# Reshaping a minibinder for a Desantisbacteria cysteine-rich domain protein

The starting design is a 63-residue minibinder that lays its first helix against a largely helical patch of its target, a cysteine-rich domain-containing protein from Candidatus Desantisbacteria.

Target sequence: MLQEIILQRRLQERMFCDKGVCSGVHGKWTGLADAVAAHGHDPQVVETAKLITNQHHNLFGYPNEERGLWLRLEGNGFTQYAQKERAAVVYFVGCKQSFLIPSQQTALDIVKELSRDGVDFAVLGDREWCCGRVLKGLGLDEEFEVCKQHNSGEIQRLKAKQVIFTCHSCYDVWHNDYHIDGVELIYRKSIN

Starting binder: DERKLLLRYALVHSKVENVEEKDGKLYIYIDSKDYLELYKDRIIRVLKKIGYKESNIFIEVIQ

Backbone model:
């Protein structure tokens, strides 16, 4: 089990490393999506990004069923916010805050703040897909539309009136390209 | 499988390069000191939830 898990990680990393998109390794804290965006002029990188997104609904290359592990395993009594079927507010966490440890602390702090303030909110957890910002920049319009329709459907299912963001790139693409009637979009900087 | 998800969180999501299990001890290898400092606490915390004892977990930089 352990060796199989590590082998699967290595194979996924090699798909991008062999294409010259290992720039996420340059800073050690940059997400794979940022590396893909920086190399988006290479047709092979674009095709790889398309395949990864179609398979996983994110450009980090993790199964999207693992997108909510930051809350499920680190959330210490806040997991119920991913299990709601209705909420006035949705916190759209984004890929960076879902998968990267420095950015995950921002997500945890926001969840704790919203809970402390008694806000009727939800997070999407494993149901959240990529916002599509990088996909749109790569010219992957069909893949962008799939992500947009999925995320918009989640907002509509929860009957939310507001969506909160701590990722500026997610906020921008939602604001400019999502066009969800009756839903207010709020960009919110982290507390610290 | 919950155990598999916890292992993936501790290893894959924590940038672990290689893992070896020998004589009840778990050896975890990470590419750089920066990644070790960033992920060490999560790795230990999650592996303890799985049932590993902290005294049996060894995290090292490959270099």
């Amino acid at each position: 089990m352990l060796q199989e898990i590590i082998l699967q990680r290595r194979l996924q990393e090699r798909m991008f490393c062999d294409k010259g998109v290992c720039s996420g390794v340059h800073g050690k804290w940059t997400g794979l999506a940022d590396a893909v965006a920086a190399h988006g002029h290479d047709p092979q990188v674009v095709e790889t990004a398309k395949l990864i997104t179609n398979q996983h609904h994110n450009l980090f290359g993790y199964p999207n069923e693992e997108r909510g592990l930051w809350l499920r395993l680190e959330g210490n009594g806040f997991t119920q916010y991913a299990q709601k079927e209705r909420a006035a507010v949705v916190y759209f966490v984004g890929c960076k805050q879902s998968f990267l440890i420095p950015s995950q602390q921002t997500a945890l702090d926001i969840v704790k703040e919203l809970s402390r303030d008694g806000v009727d909110f939800a997070v999407l957890g494993d149901r959240e897909w990529c916002c599509g910002r990088v996909l749109k920049g790569l010219g992957l319009d069909e893949e962008f539309e799939v992500c947009k329709q999925h995320n918009s459907g989640e907002i509509q299912r929860l009957k939310a009136k507001q969506v909160i963001f701590t990722c500026h790139s997610c906020y921008d693409v939602w604001h400019n390209d999502y066009h969800i009637d009756g839903v207010e979009l709020i960009y919110r900087k982290s507390i610290n | 499988d919950e155990r598999k998800l916890l292992l993936r969180y501790a290893l894959v999501h924590s940038k672990v390069e290689n893992v070896e299990e020998k004589d009840g001890k778990l050896y975890i290898y990470i590419d750089s000191k920066d990644y070790l400092e960033l992920y060490k606490d999560r790795i230990i915390r999650v592996l303890k939830k799985i049932g590993y004892k902290e005294s049996n977990i060894f995290i090292e930089v490959i270099q």

The binder's first helix touches the target's I5, Y62, E66, L69 and L73. On one side, the binder's first strand runs along the target's N-terminal helix, making backbone hydrogen bonds. On the other, the binder's second helix reaches the target's E74 and I101.

All structures and binding outcomes here are computational predictions, and none has been measured. Each candidate makes one or more substitutions in the incumbent, the best design so far, and is compared with it.

## D34E

The first candidate, D34E, leaves predicted binding essentially unchanged. This binder loop position keeps its negative charge and has no steady hold on the target with either side chain. The starting design remains the incumbent.

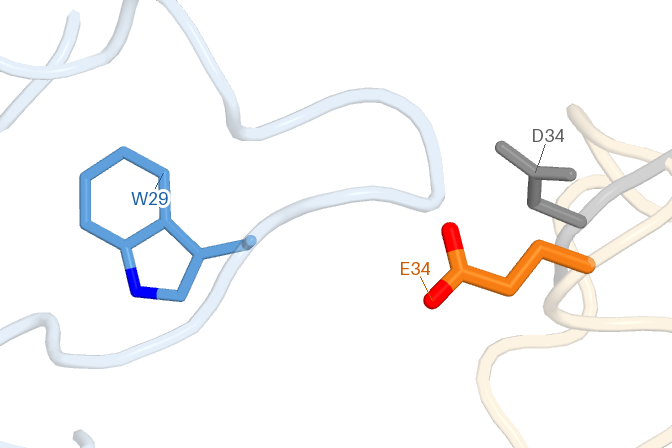
D34E near the target's W29, with the old side chain gray, the new one orange and target residues blue. The close-ups each come from a single predicted structure, whose polar contacts are dashed; only those that persist from model to model count as bonds in the text.

## L6W, H13Q and V46A

Together, L6W, H13Q and V46A come out far ahead in the prediction. In the binder's first helix, L6 touched only the target's L73, whereas the broad tryptophan ring also covers L69 and R72. Binder Q13 keeps the histidine's contacts with target Y62 and E66, trades F99 for I101, and adds a hydrogen bond to Q104. In the second helix, A46 just grazes target L73, where valine had no steady contact.

Elsewhere, binder E2 gains a salt bridge to target R72. Broader packing and new polar contacts plausibly both help, but no substitution can be credited individually. All three carry forward.

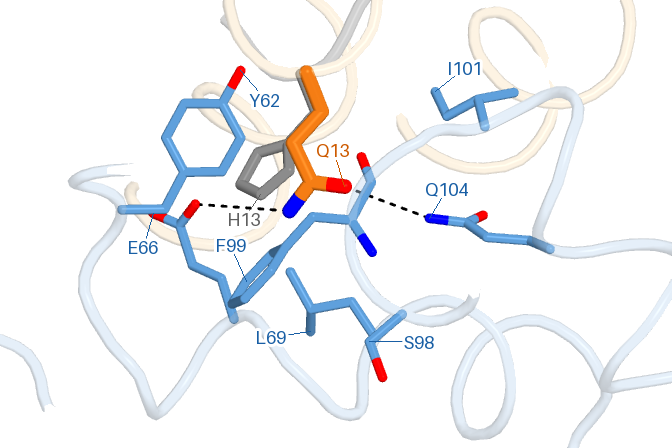
H13Q among the target's Y62, E66, L69, F99, I101 and Q104.

## Y9D

Y9D ranks far worse. The tyrosine, in the binder's first helix, lay against the target's L69, L73 and I101 and hydrogen-bonded to Q104. With aspartate, the binder adopts a different pose, and the new residue only brushes target H26. A short, charged side chain probably cannot serve this hydrophobic patch.

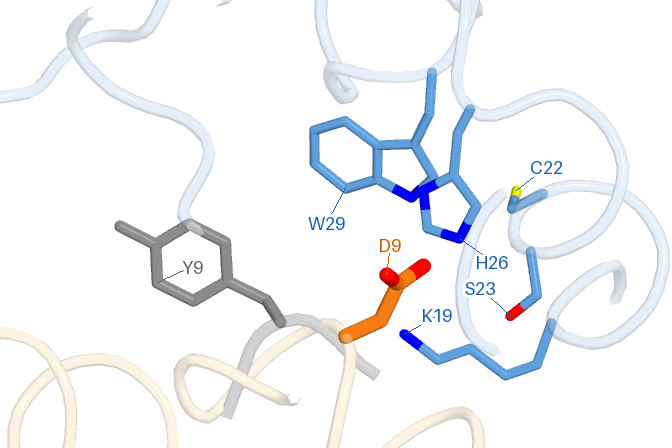
Y9D, with the old binder laid onto the new pose, near the target's C22, S23, H26 and W29.

## K15D

With K15D, predicted affinity increases. In the loop after the binder's first helix, lysine rested on the target's W29 and hydrogen-bonded to its backbone. Aspartate instead forms a salt bridge with target R9, so the gain likely comes from placing an opposite charge beside that arginine. This candidate becomes the incumbent.

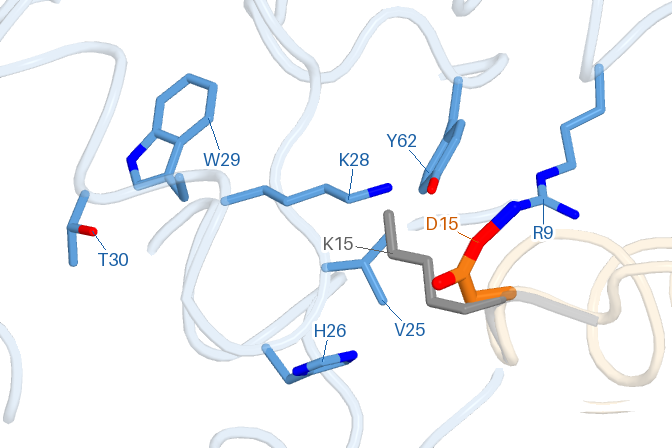
K15D with the target's R9, H26, W29 and Y62.

## Y35N

Predicted binding is improved by Y35N. Both the tyrosine and the smaller asparagine in this binder loop touch the target's P102, so the contacts do not explain the gain. N35 joins the incumbent.

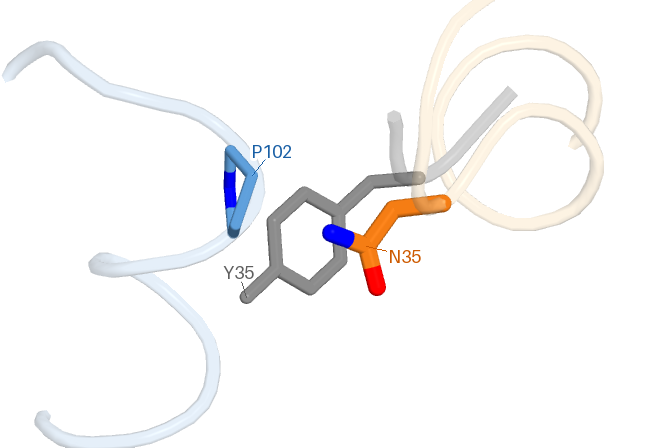
Y35N beside the target's P102.

## D34E in a new background

Made in the current incumbent, D34E comes out behind in the prediction. Again, neither acid steadily touches the target. Nearby, binder N35 loses target P102 and binder L38 moves from I101 to P102, so the effect may be indirect. A substitution that looks neutral in one design need not stay neutral in another. D34 is kept.

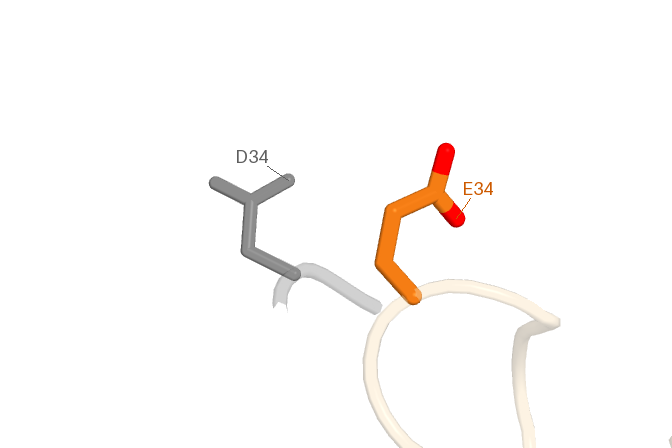
D34E, with no target residue close enough to be drawn.

## Q13G, D15K and L38K

The combination of Q13G, D15K and L38K ranks much worse, and no reliable binding arrangement emerges. Glycine removes a side chain that touched the target's Y62, F99 and Q104, and it tends to loosen helices. Lysine at binder position 15 gives up the salt bridge to target R9, while lysine at 38 replaces a hydrophobic partner for target I101. Any of these could contribute, although earlier designs docked with K15.

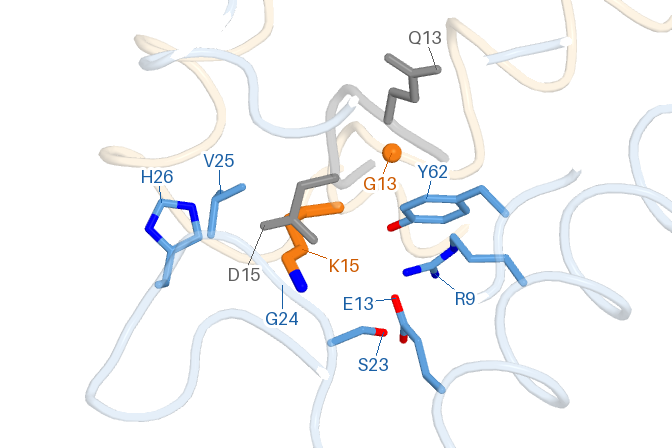
Q13G and D15K near the target's R9, E13, H26 and Y62.

## D34E, L38V and R45D

Predicted affinity decreases sharply with D34E, L38V and R45D. Binder E34 still finds no steady partner, and in the second helix the shorter V38 touches the target's P102 instead of I101. Binder D45 still touches target L73, but lacks the arginine's hydrogen bond to that residue's backbone and its salt bridge to E74. This candidate alone cannot apportion the loss.

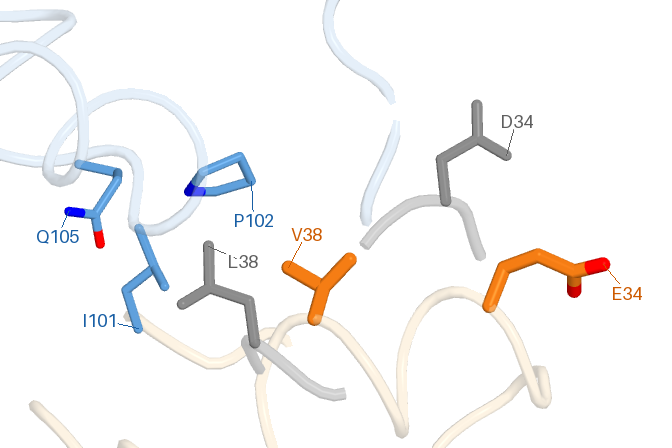
L38V and D34E, with the target's I101, P102 and Q105.

## R45D

On its own, R45D is predicted to be very harmful, so it could account for much of the previous result. Contact with the target's L73 survives, but the backbone hydrogen bond and the E74 salt bridge again disappear. Aspartate can supply neither, and it may also repel the target's glutamate.

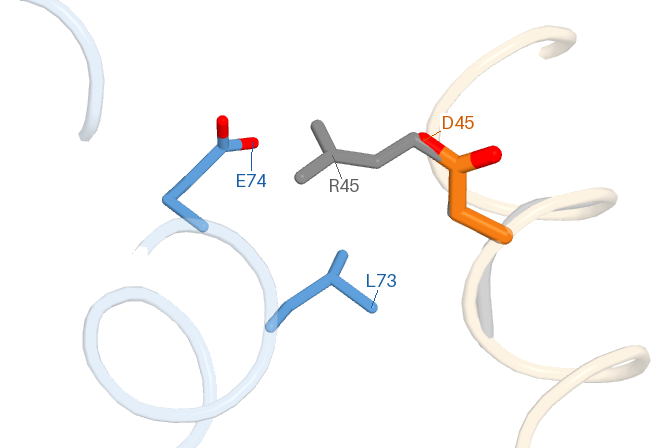
R45D beside the target's L73 and E74.

## E2D

E2D falls far behind in the prediction. At the start of the binder's first helix, either acid forms a salt bridge with the target's R72, so the local contacts offer no clear explanation. Farther away, binder L11 leaves target I5 and binder Q13 loses its bond to the E66 backbone. Perhaps the shorter side chain keeps its bridge only by shifting the helix.

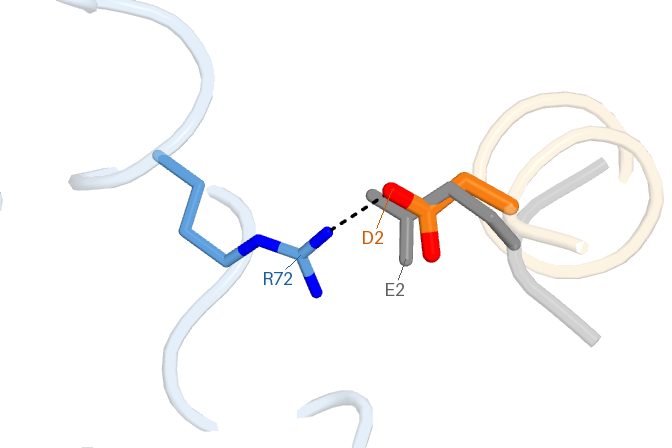
E2D with the target's R72.

## Y9S

Predicted binding is greatly reduced by Y9S. Serine hardly reaches the target's L69 and gives up the tyrosine's contacts with L73, I101 and Q104. Since this uncharged replacement fares badly, as aspartate did, the loss of the large aromatic side chain is the likely common cause.

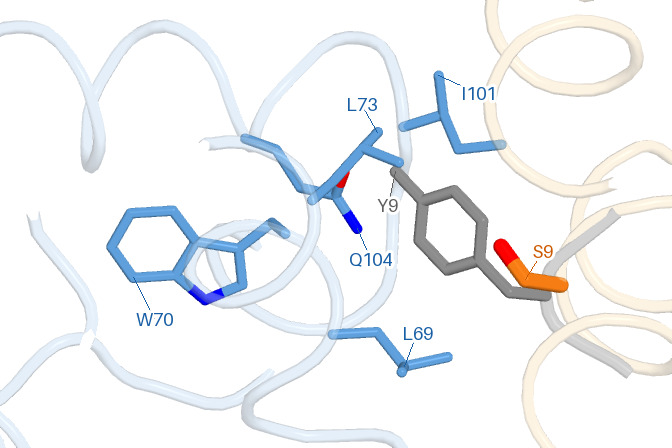
Y9S among the target's L69, W70, L73, I101 and Q104.

## R45I

The R45I candidate ranks much worse. Isoleucine might seem a natural neighbor for the target's L73, but it only skims that residue and can bond with neither its backbone nor E74. Repulsion therefore cannot be the whole story at binder position 45: both replacements suggest that arginine's reach and charged, hydrogen-bonding tip matter.

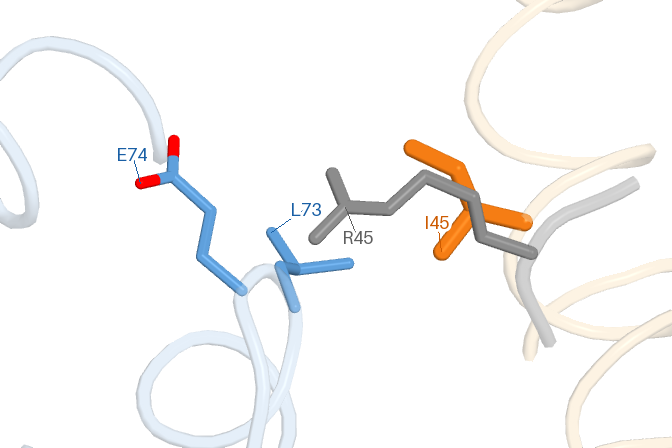
R45I beside the target's L73 and E74.

## R3A, L11F and D15E

As a set, R3A, L11F and D15E are predicted to be strongly harmful. Binder position 3 has no steady target contact before or after. Also in the first helix, F11 keeps the leucine's contacts with target L2 and I5 and adds I6. Binder E15 abandons the salt bridge with target R9, touching H26 and G27 and hydrogen-bonding to the G27 backbone. The lost bridge is a plausible cause, though the substitutions are not tested separately.

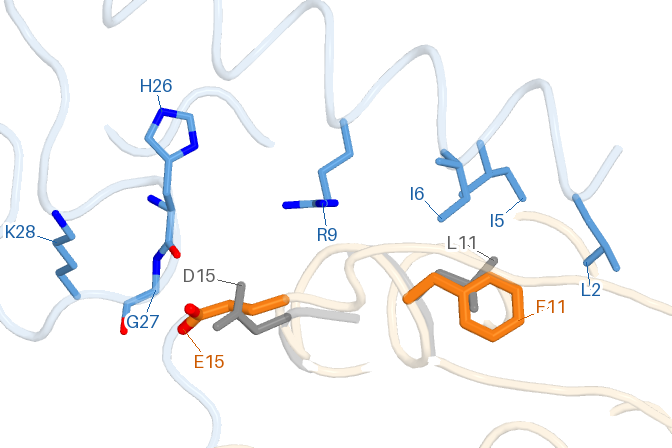
L11F and D15E with the target's L2, I5, I6, R9, H26 and G27.

## E2Q, D15L and N35W

E2Q, D15L and N35W come out far behind in the prediction, with no dependable placement on the target. The first two remove the binder charges that paired with target R72 and R9, and the third puts a bulky ring where asparagine touched target P102. Losing both salt bridges may be the problem, but crowding could also contribute.

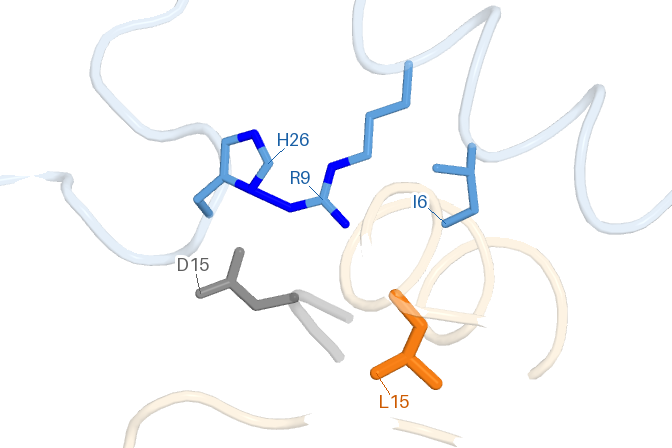
D15L, laid onto the earlier design's pose, near the target's I6, R9 and H26.

## R8I

With R8I, predicted affinity decreases steeply, and the binder's position on the target becomes uncertain. From the binder's first helix, arginine lay along the target's I5, P63 and E66 and formed a salt bridge with E66. Isoleucine has neither that length nor that charge, which probably removes an anchor.

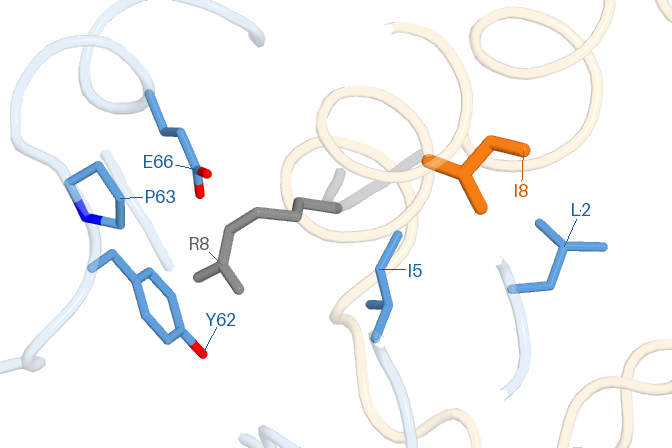
R8I, laid onto the earlier design's pose, with the target's I5, Y62, P63 and E66.

## What this target wants from a binder

The best design carries L6W, H13Q, K15D, Y35N and V46A. It ranks far better than the start, with a confidently predicted interface.

Final binder: DERKLWLRYALVQSDVENVEEKDGKLYIYIDSKDNLELYKDRIIRALKKIGYKESNIFIEVIQ

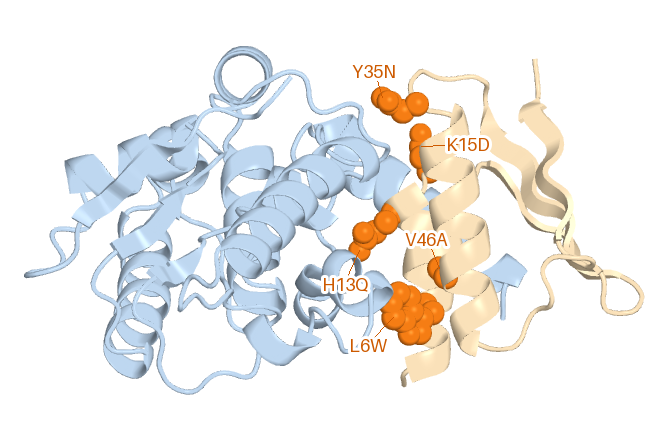
The whole final complex, with the target pale blue, the binder pale orange and side chains that differ from the start as orange spheres.

The predictions favor large aromatic side chains from the binder's first helix over the target's L69 and L73. Binder Y9 has the clearest support. W6 lies beside it and Q13 adds hydrogen bonds to target E66 and Q104, though both arrived with A46 and their individual value is unknown.

Around that center, the predictions favor opposite charges with suitable reach: binder E2 for target R72, binder R8 for target E66, binder D15 for target R9, and binder R45 for target E74. At binder position 35, asparagine is preferred to tyrosine for reasons that remain unclear.

The changes to avoid, by these predictions, are small side chains at binder position 9, isoleucine in place of R8 or R45, and aspartate at 45. Even swapping one acid for another deserves caution, since E2D and D34E both rank below the best design despite preserving its charge.